Q: The target is DNA-3-methyladenine glycosylase II from Alphaproteobacteria.

Target sequence: MNLDIAGDAKKLATSDPHFSELISKIGLPRERYREPTLATLIHIIVSQQISLTAAESIWRKFNAEISNITPNSIINLGAQRLREIGFTRSKSTATLNLCQQMQDKTFDINAISSMDDHNAKNYIMRLRGFGEWSASIFLIFCLGRGDIWPSGDVALQEATRSLKKLSFRPTPKQMDKISLAWQPWRSTAAHLLWHYYAEVVRNKKIKKLEGFQ

Starting minibinder: MTLREVAREVVREVRAEMGLSDEEDVDQALEFFLEEIGFDPNRRVNLSPEERDELFYLVLAARQARNRF

Co-folded model of the target and the binder:
């Protein structure tokens, strides 16, 4: 399921001129979507806190070992083999724990679609390796939930500071409060602000770095 | 200090802020960031505290963006 970014962005632009100005200046972001599957959850675990190149290398080796990503095949592969492929001890534990819970039916990816946002976030956060931010990212990009605010995201803080011309970088709690004005389209607000960060704010900061001597 | 030397310090600070425990990734994170900005890493720089703070948040935002797919 994907967000209707174009439709929701129109709603935001109607109620908040900052978003209207943003869209006229840089357009809409591309939609990005990942299937909400076991493979996607493992890829998230693998990708945590390492470079894209390192994550791609590990992911490639993992797929060479597993012809069909299922809970049973990963449990049979085992912790030692996962570590040899490049999973850290923590990531190997998180992956096997996830697979065991799916095998035992105590975690069901398909059940998430019937949960509200609060229960879905908490359900995902019970998984080892998933905190509030990563659960929010899964809800936005994999489940297409329309009203998720990813607390603690620095690009969103910086984009908001720049767009609203604030004298301070909002804290996560301040951002949570500011984002309430964007209900029920906070996921699209986040996409717009990530787009603004990438197109405007980050480029301005990079230009400043070019001037350093 | 060169840009590489300053960026390495910043990458370490960002990793500590994110609660990362694996020092092996520092060199990978540094090279990823240097490729992204595209400047000569041997260029000498003298950053003000404000400029260094901007670099810190630039690196932190890039690391989080990396994890958003």
């Amino acid at each position: 399921m994907n967000l209707d970014i174009a439709g929701d962005a129109k709603k935001l632009a109607t109620s908040d001129p900052h978003f209207s100005e943003l869209i006229s200046k840089i357009g809409l972001p591309r939609e990005r979507y990942r299937e909400p599957t076991l493979a996607t959850l493992i890829h998230i675990i693998v990708s945590q806190q390492i470079s894209l190149t390192a994550a791609e290398s590990i992911w490639r080796k993992f797929n060479a070992e597993i012809s069909n990503i299922t809970p049973n095949s990963i449990i049979n592969l085992g912790a030692q083999r996962l570590r040899e492929i490049g999973f850290t001890r923590s990531k190997s534990t998180a992956t096997l724990n996830l697979c065991q819970q799916m095998q035992d039916k105590t975690f069901d990816i398909n059940a998430i679609s019937s949960m509200d946002d609060h229960n879905a976030k908490n359900y995902i956060m019970r998984l080892r390796g998933f905190g509030e931010w990563s659960a929010s990212i899964f809800l936005i990009f994999c489940l297409g939930r329309g009203d998720i605010w990813p607390s603690g995201d620095v690009a969103l803080q910086e984009a908001t500071r720049s767009l609203k011309k604030l004298s301070f970088r909002p804290t996560p709690k301040q951002m949570d409060k500011i984002s309430l004005a964007w209900q029920p389209w906070r996921s699209t607000a986040a996409h717009l602000l990530w787009h603004y960060y990438a197109e405007v704010v980050r480029n301005k900061k990079i230009k400043k770095l070019e001037g350093f001597q | 200090m060169t840009l590489r030397e300053v960026a390495r310090e910043v990458v370490r600070e960002v990793r500590a802020e994110m609660g990362l425990s694996d020092e092996e990734d520092v060199d990978q994170a540094l090279e990823f960031f240097l490729e992204e900005i595209g400047f000569d890493p041997n260029r000498r720089v003298n950053l003000s505290p404000e400029e260094r703070d901007e670099l810190f948040y630039l690196v932190l935002a890039a690391r989080q963006a990396r994890n958003r797919f």

A: All structures and binding effects discussed here come from prediction, not measurement.

Q: Is A62I, in the binder's third helix, expected to increase affinity?

A: Yes, an increase is expected, making this variant the incumbent. Neither side chain touches the target consistently, so direct contacts don't explain the gain. Elsewhere, binder D22, D25 and Q28 pick up contacts with target S90, T88 and K91.

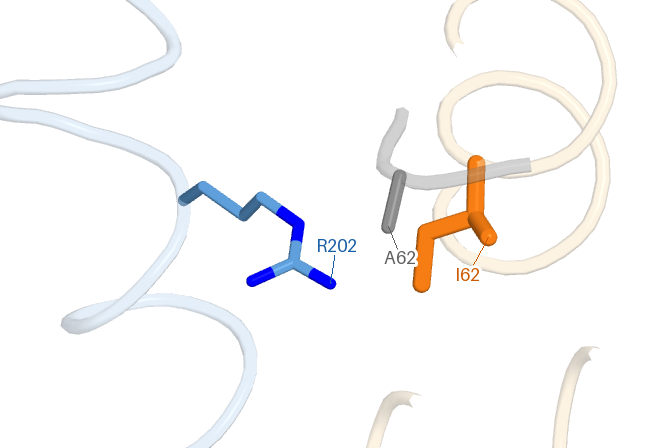
A62I near target R202, with the old side chain gray, the new one orange and target residues blue. Only one of the repeated predictions is pictured each time, with dashes for its possible hydrogen bonds; a bond that most other predictions lack is treated as absent in the text.

Q: Is the loop variant F39I predicted to bind less well than the incumbent?

A: No, better binding is predicted, and F39I is kept. Both side chains rest against target I206, L209 and E210, so the smaller, branched isoleucine may simply fit that helical surface better.

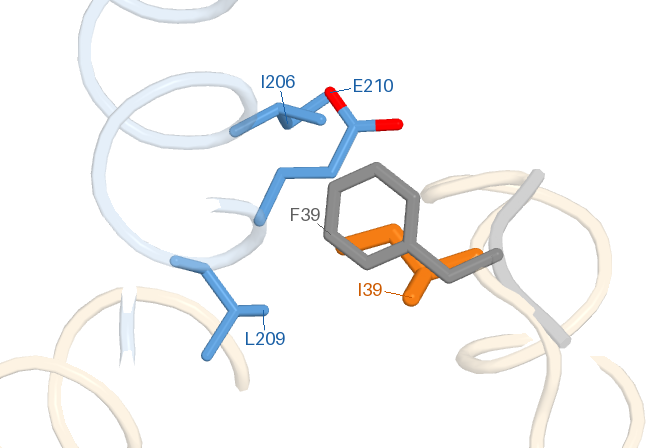
F39I beside target I206, L209 and E210.

Q: Is the predicted effect of R68E, in helix 3, positive, negative or null?

A: Negative, so arginine stays. It lies against target W133, I137, F141 and W194 and forms a salt bridge with D153. Glutamate trades these for a bridge to target R32, apparently too little compensation.

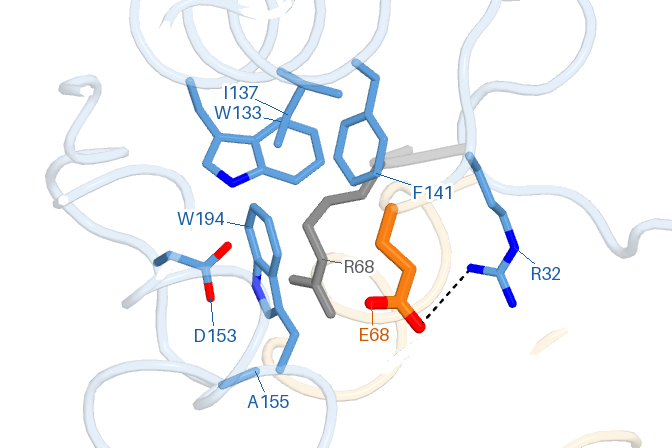
R68E with target R32, W133, D153 and W194.

Q: Would Q64F, in the same helix, be a gain or a loss for predicted binding?

A: A predicted loss, and the incumbent stands. Glutamine hydrogen-bonds to the backbone of target G152 and V154. Phenylalanine still touches target W133 and D153 but cannot make those bonds, which probably accounts for the decline.

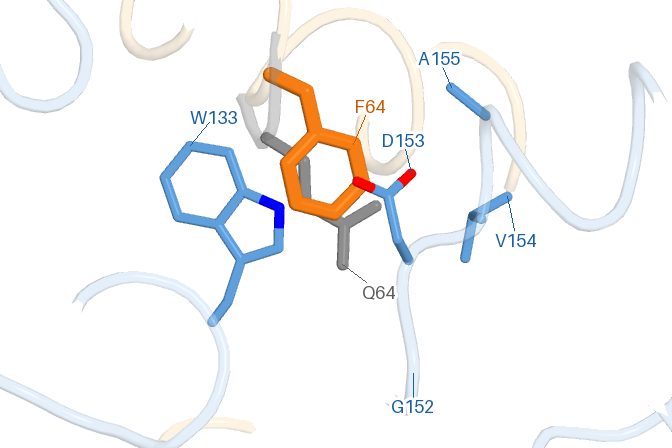
Q64F with target W133, G152, D153 and V154.

Q: Is Q28E, in helix 2, expected to increase affinity?

A: No, about the same affinity is expected, so Q28 remains. Glutamine leans on target I50, whereas glutamate only grazes S51 and A54. Contacts also shift elsewhere, possibly offsetting one another.

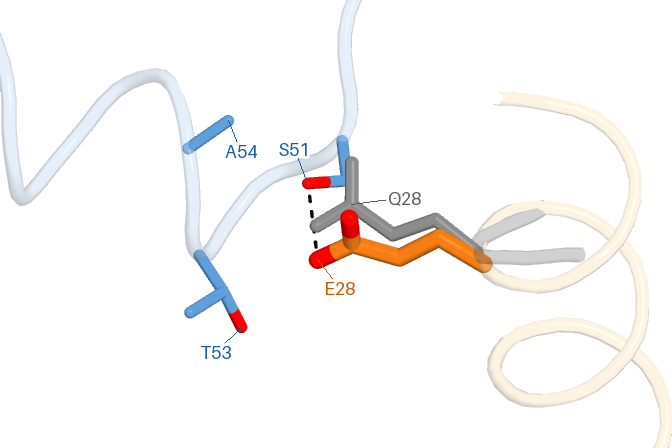
Q28E near target S51 and A54, with the old binder overlaid on the new pose.

Q: Is weaker binding expected from F69Q, at the binder's tail?

A: No, better binding is expected, and F69Q joins the incumbent. Phenylalanine contacts target R34, I44, F141 and C142, while glutamine hydrogen-bonds through its backbone to R34. Despite its packing, the bulky ring may be awkward to accommodate.

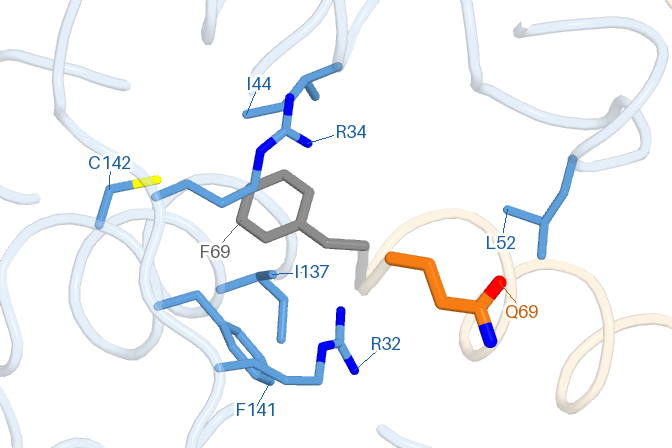
F69Q with target R34, I44, F141 and C142.

Q: Is the modelled effect of the loop change L47F positive, negative or null?

A: Essentially null, so leucine stays. Both residues touch target F212, and the ring also reaches L209 without evident benefit.

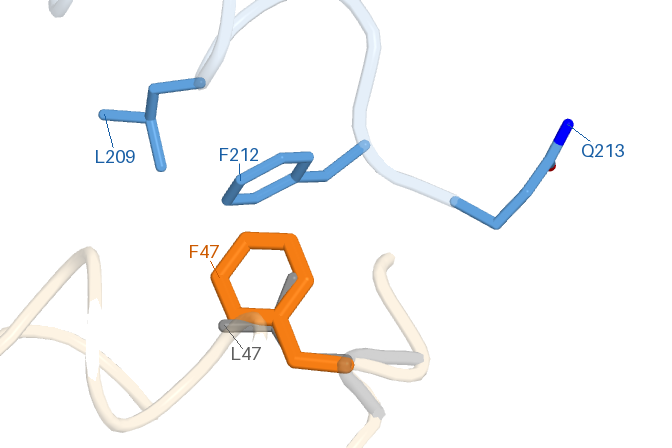
L47F beside target L209 and F212.

Q: Would V45R/R66M, in a loop and helix 3 respectively, be a gain or a loss?

A: A computed loss, so neither is kept. Valine only brushes target Q213, while R45 bonds to the backbone of target L209, E210 and F212. M66 lies along target I50, S51 and L52 but forfeits arginine's hydrogen bonds to S47 and I50. That may be the cost, though neither change is tried alone.

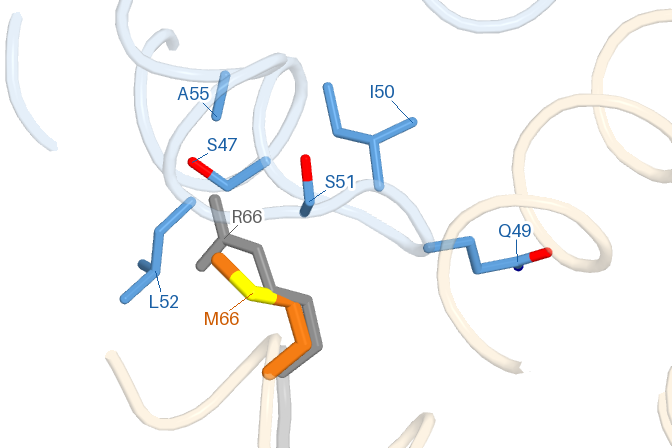
R66M with target S47, I50, S51 and L52.

Q: Is E54S, in helix 3, expected to increase affinity?

A: No, a decrease is expected, and E54 stays. Glutamate forms salt bridges with target R169 and K205, whereas serine finds no lasting partner. Those attractions seem to outweigh repulsion from nearby target E158.

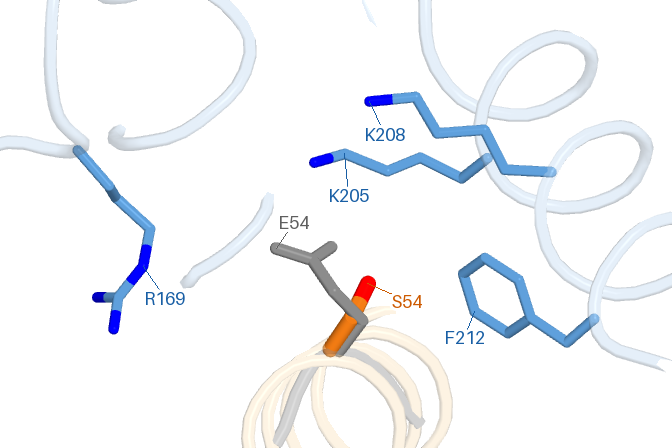
E54S with target R169 and K205.

Q: Is the Q28Y/R68E variant, changed in helices 2 and 3, predicted to bind less well than the incumbent?

A: Yes, weaker binding is predicted, and both changes are dropped. Tyrosine keeps contact with target I50 and adds T88, but loses a hydrogen bond to K91. E68 touches target R32, W194 and H195, giving up the D153 bridge and much of arginine's packing. R68E is unfavorable alone, making it the likely cause; tyrosine's own effect is unresolved.

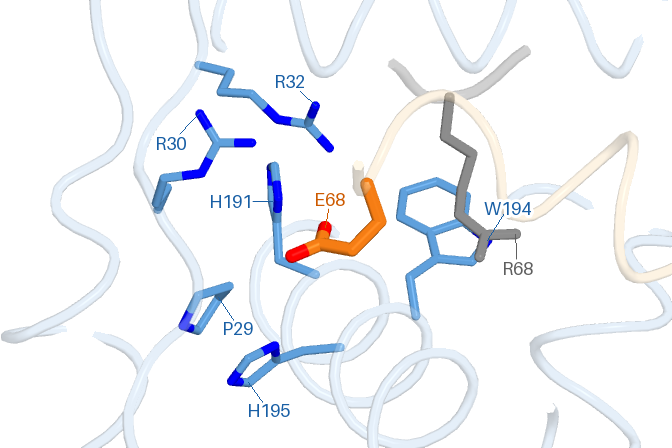
R68E near target R32, W194 and H195, with the old binder overlaid on the new pose.

Q: Is the predicted effect of L60M/R63L, both in helix 3, positive, negative or null?

A: Positive, and both carry forward. Methionine touches target V154 as leucine does, and L63 stays against target Q49 without arginine's hydrogen bond. Binder D22 also gains a bond to the backbone of target S90. The overall fit may improve, but neither change can be credited separately.

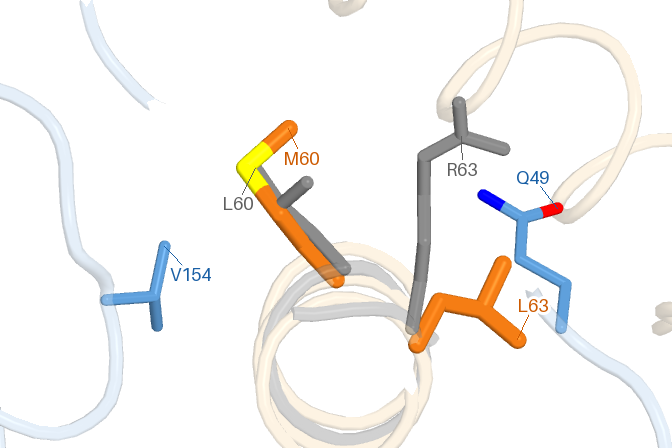
L60M/R63L with target V154 and Q49.

Q: Would Q69W, at the tail, be a gain or a loss?

A: A predicted loss, so Q69 remains. In this incumbent, glutamine only skims target R32, R34 and L52, while tryptophan settles against R32 and R34. As with phenylalanine, aromatic bulk here seems to cost more than it returns.

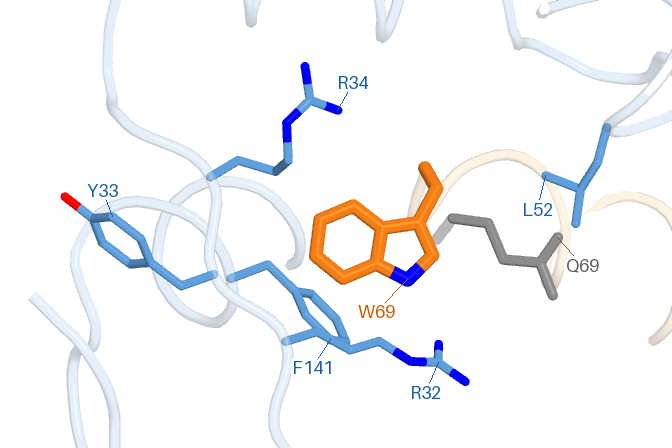
Q69W beside target R32 and R34.

Q: Is the loop change R43A expected to increase affinity?

A: No, no real difference is expected, and the incumbent stands. Arginine hydrogen-bonds to the backbone of target E210 and F212, while alanine makes no persistent contact. Those bonds may add little because water can satisfy the same groups.

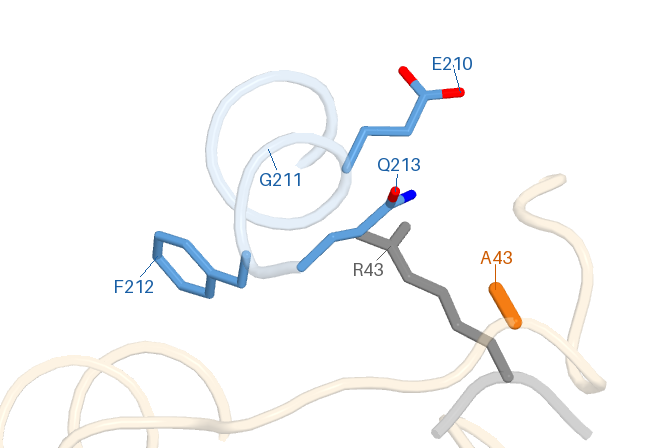
R43A with target E210 and F212.

Q: Is weaker binding expected from A29Q, in helix 2?

A: Yes, weaker binding is expected, so alanine stays. Both touch target Q49, and glutamine adds a hydrogen bond to it. However, binder D22 and D25 lose their bonds to target S90, suggesting that the longer side chain disturbs the neighboring interface.

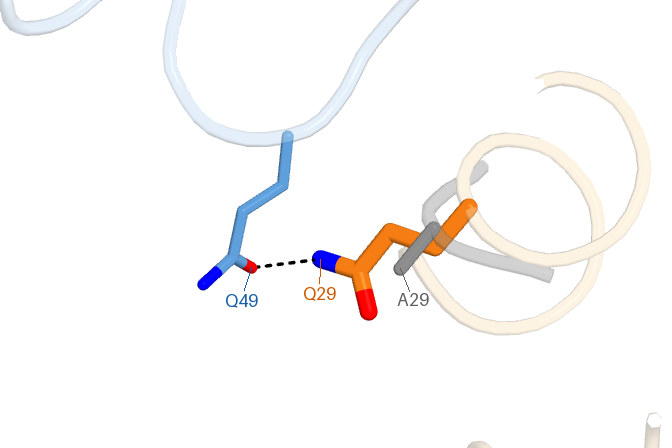
A29Q beside target Q49.

Q: Is the computed effect of I37L, also in helix 2, positive, negative or null?

A: Roughly null, and I37 remains. Leucine keeps contact with target I206 and adds L209, but binder L58 loses contact with target K205, I206 and L209. The packing appears merely redistributed.

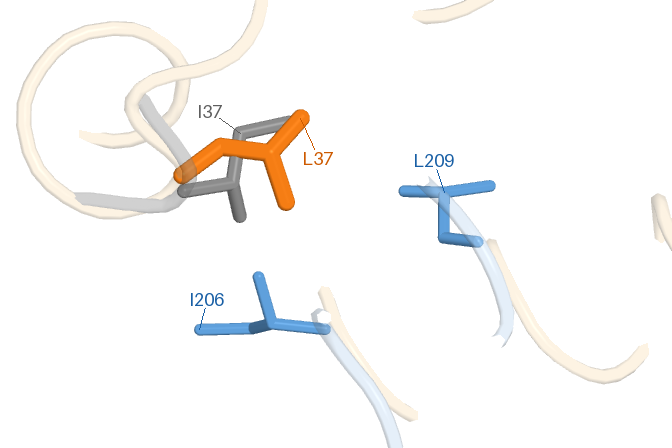
I37L with target I206 and L209.

Q: Would Q64R, in helix 3, be a gain or a loss?

A: A modelled loss, so glutamine stays. Arginine preserves the contact with target W133 and the bond to the G152 backbone, but not the bond to V154. Together with Q64F, this suggests that glutamine's length and polar tip suit this target loop.

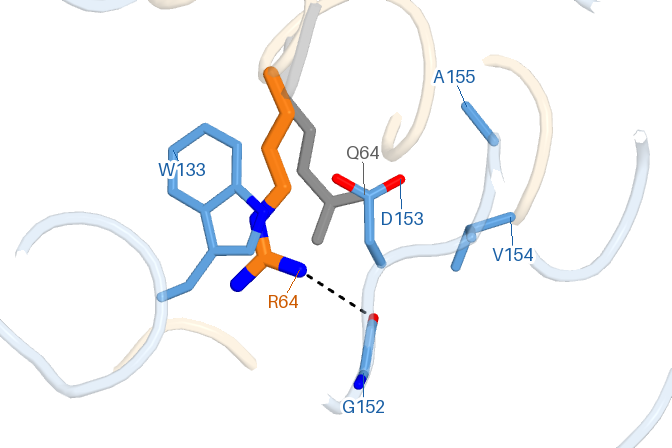
Q64R with target W133, G152 and V154.

Q: Which design ranks best overall?

A: The one carrying F39I/L60M/A62I/R63L/F69Q. It is predicted to bind far better than the start, and its interface is modelled with confidence.

Its sequence: MTLREVAREVVREVRAEMGLSDEEDVDQALEFFLEEIGIDPNRRVNLSPEERDELFYLVMAILQARNRQ

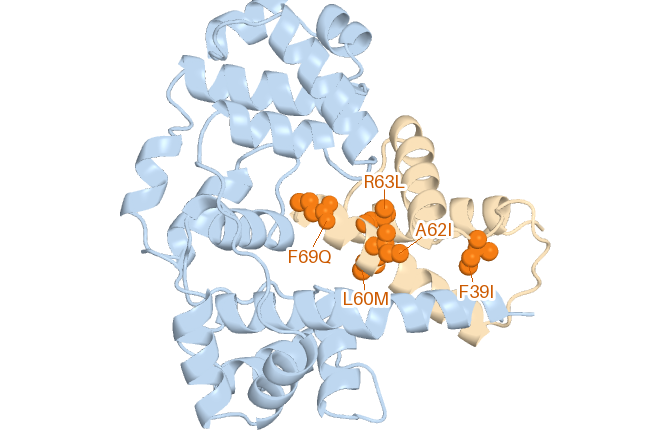
The final complex, with the target pale blue, the binder pale orange and side chains that differ from the start as orange spheres.

Q: What does this target want from a binder?

A: The predictions favor polar anchors on binder helix 3: glutamine at 64 for the backbone of target G152 and V154, arginine at 68 for target D153 and the hydrophobic patch around W133, and glutamate at 54 for target K205 and nearby positive charge. Binder R66, bonding to target S47 and I50, and D22 and D25, bonding to target S90, may also matter, though the evidence is indirect.

They also favor isoleucine at binder positions 39 and 62, and M60 paired with L63 against target V154 and Q49. The single changes tried at binder 28, 37, 43 and 47 make little difference. The predictions disfavor aromatic bulk at 69, glutamine in place of the small alanine at 29, charge reversal at 68, loss of the acid at 54, and phenylalanine or arginine at 64. Extra contacts alone are no assurance of better predicted binding.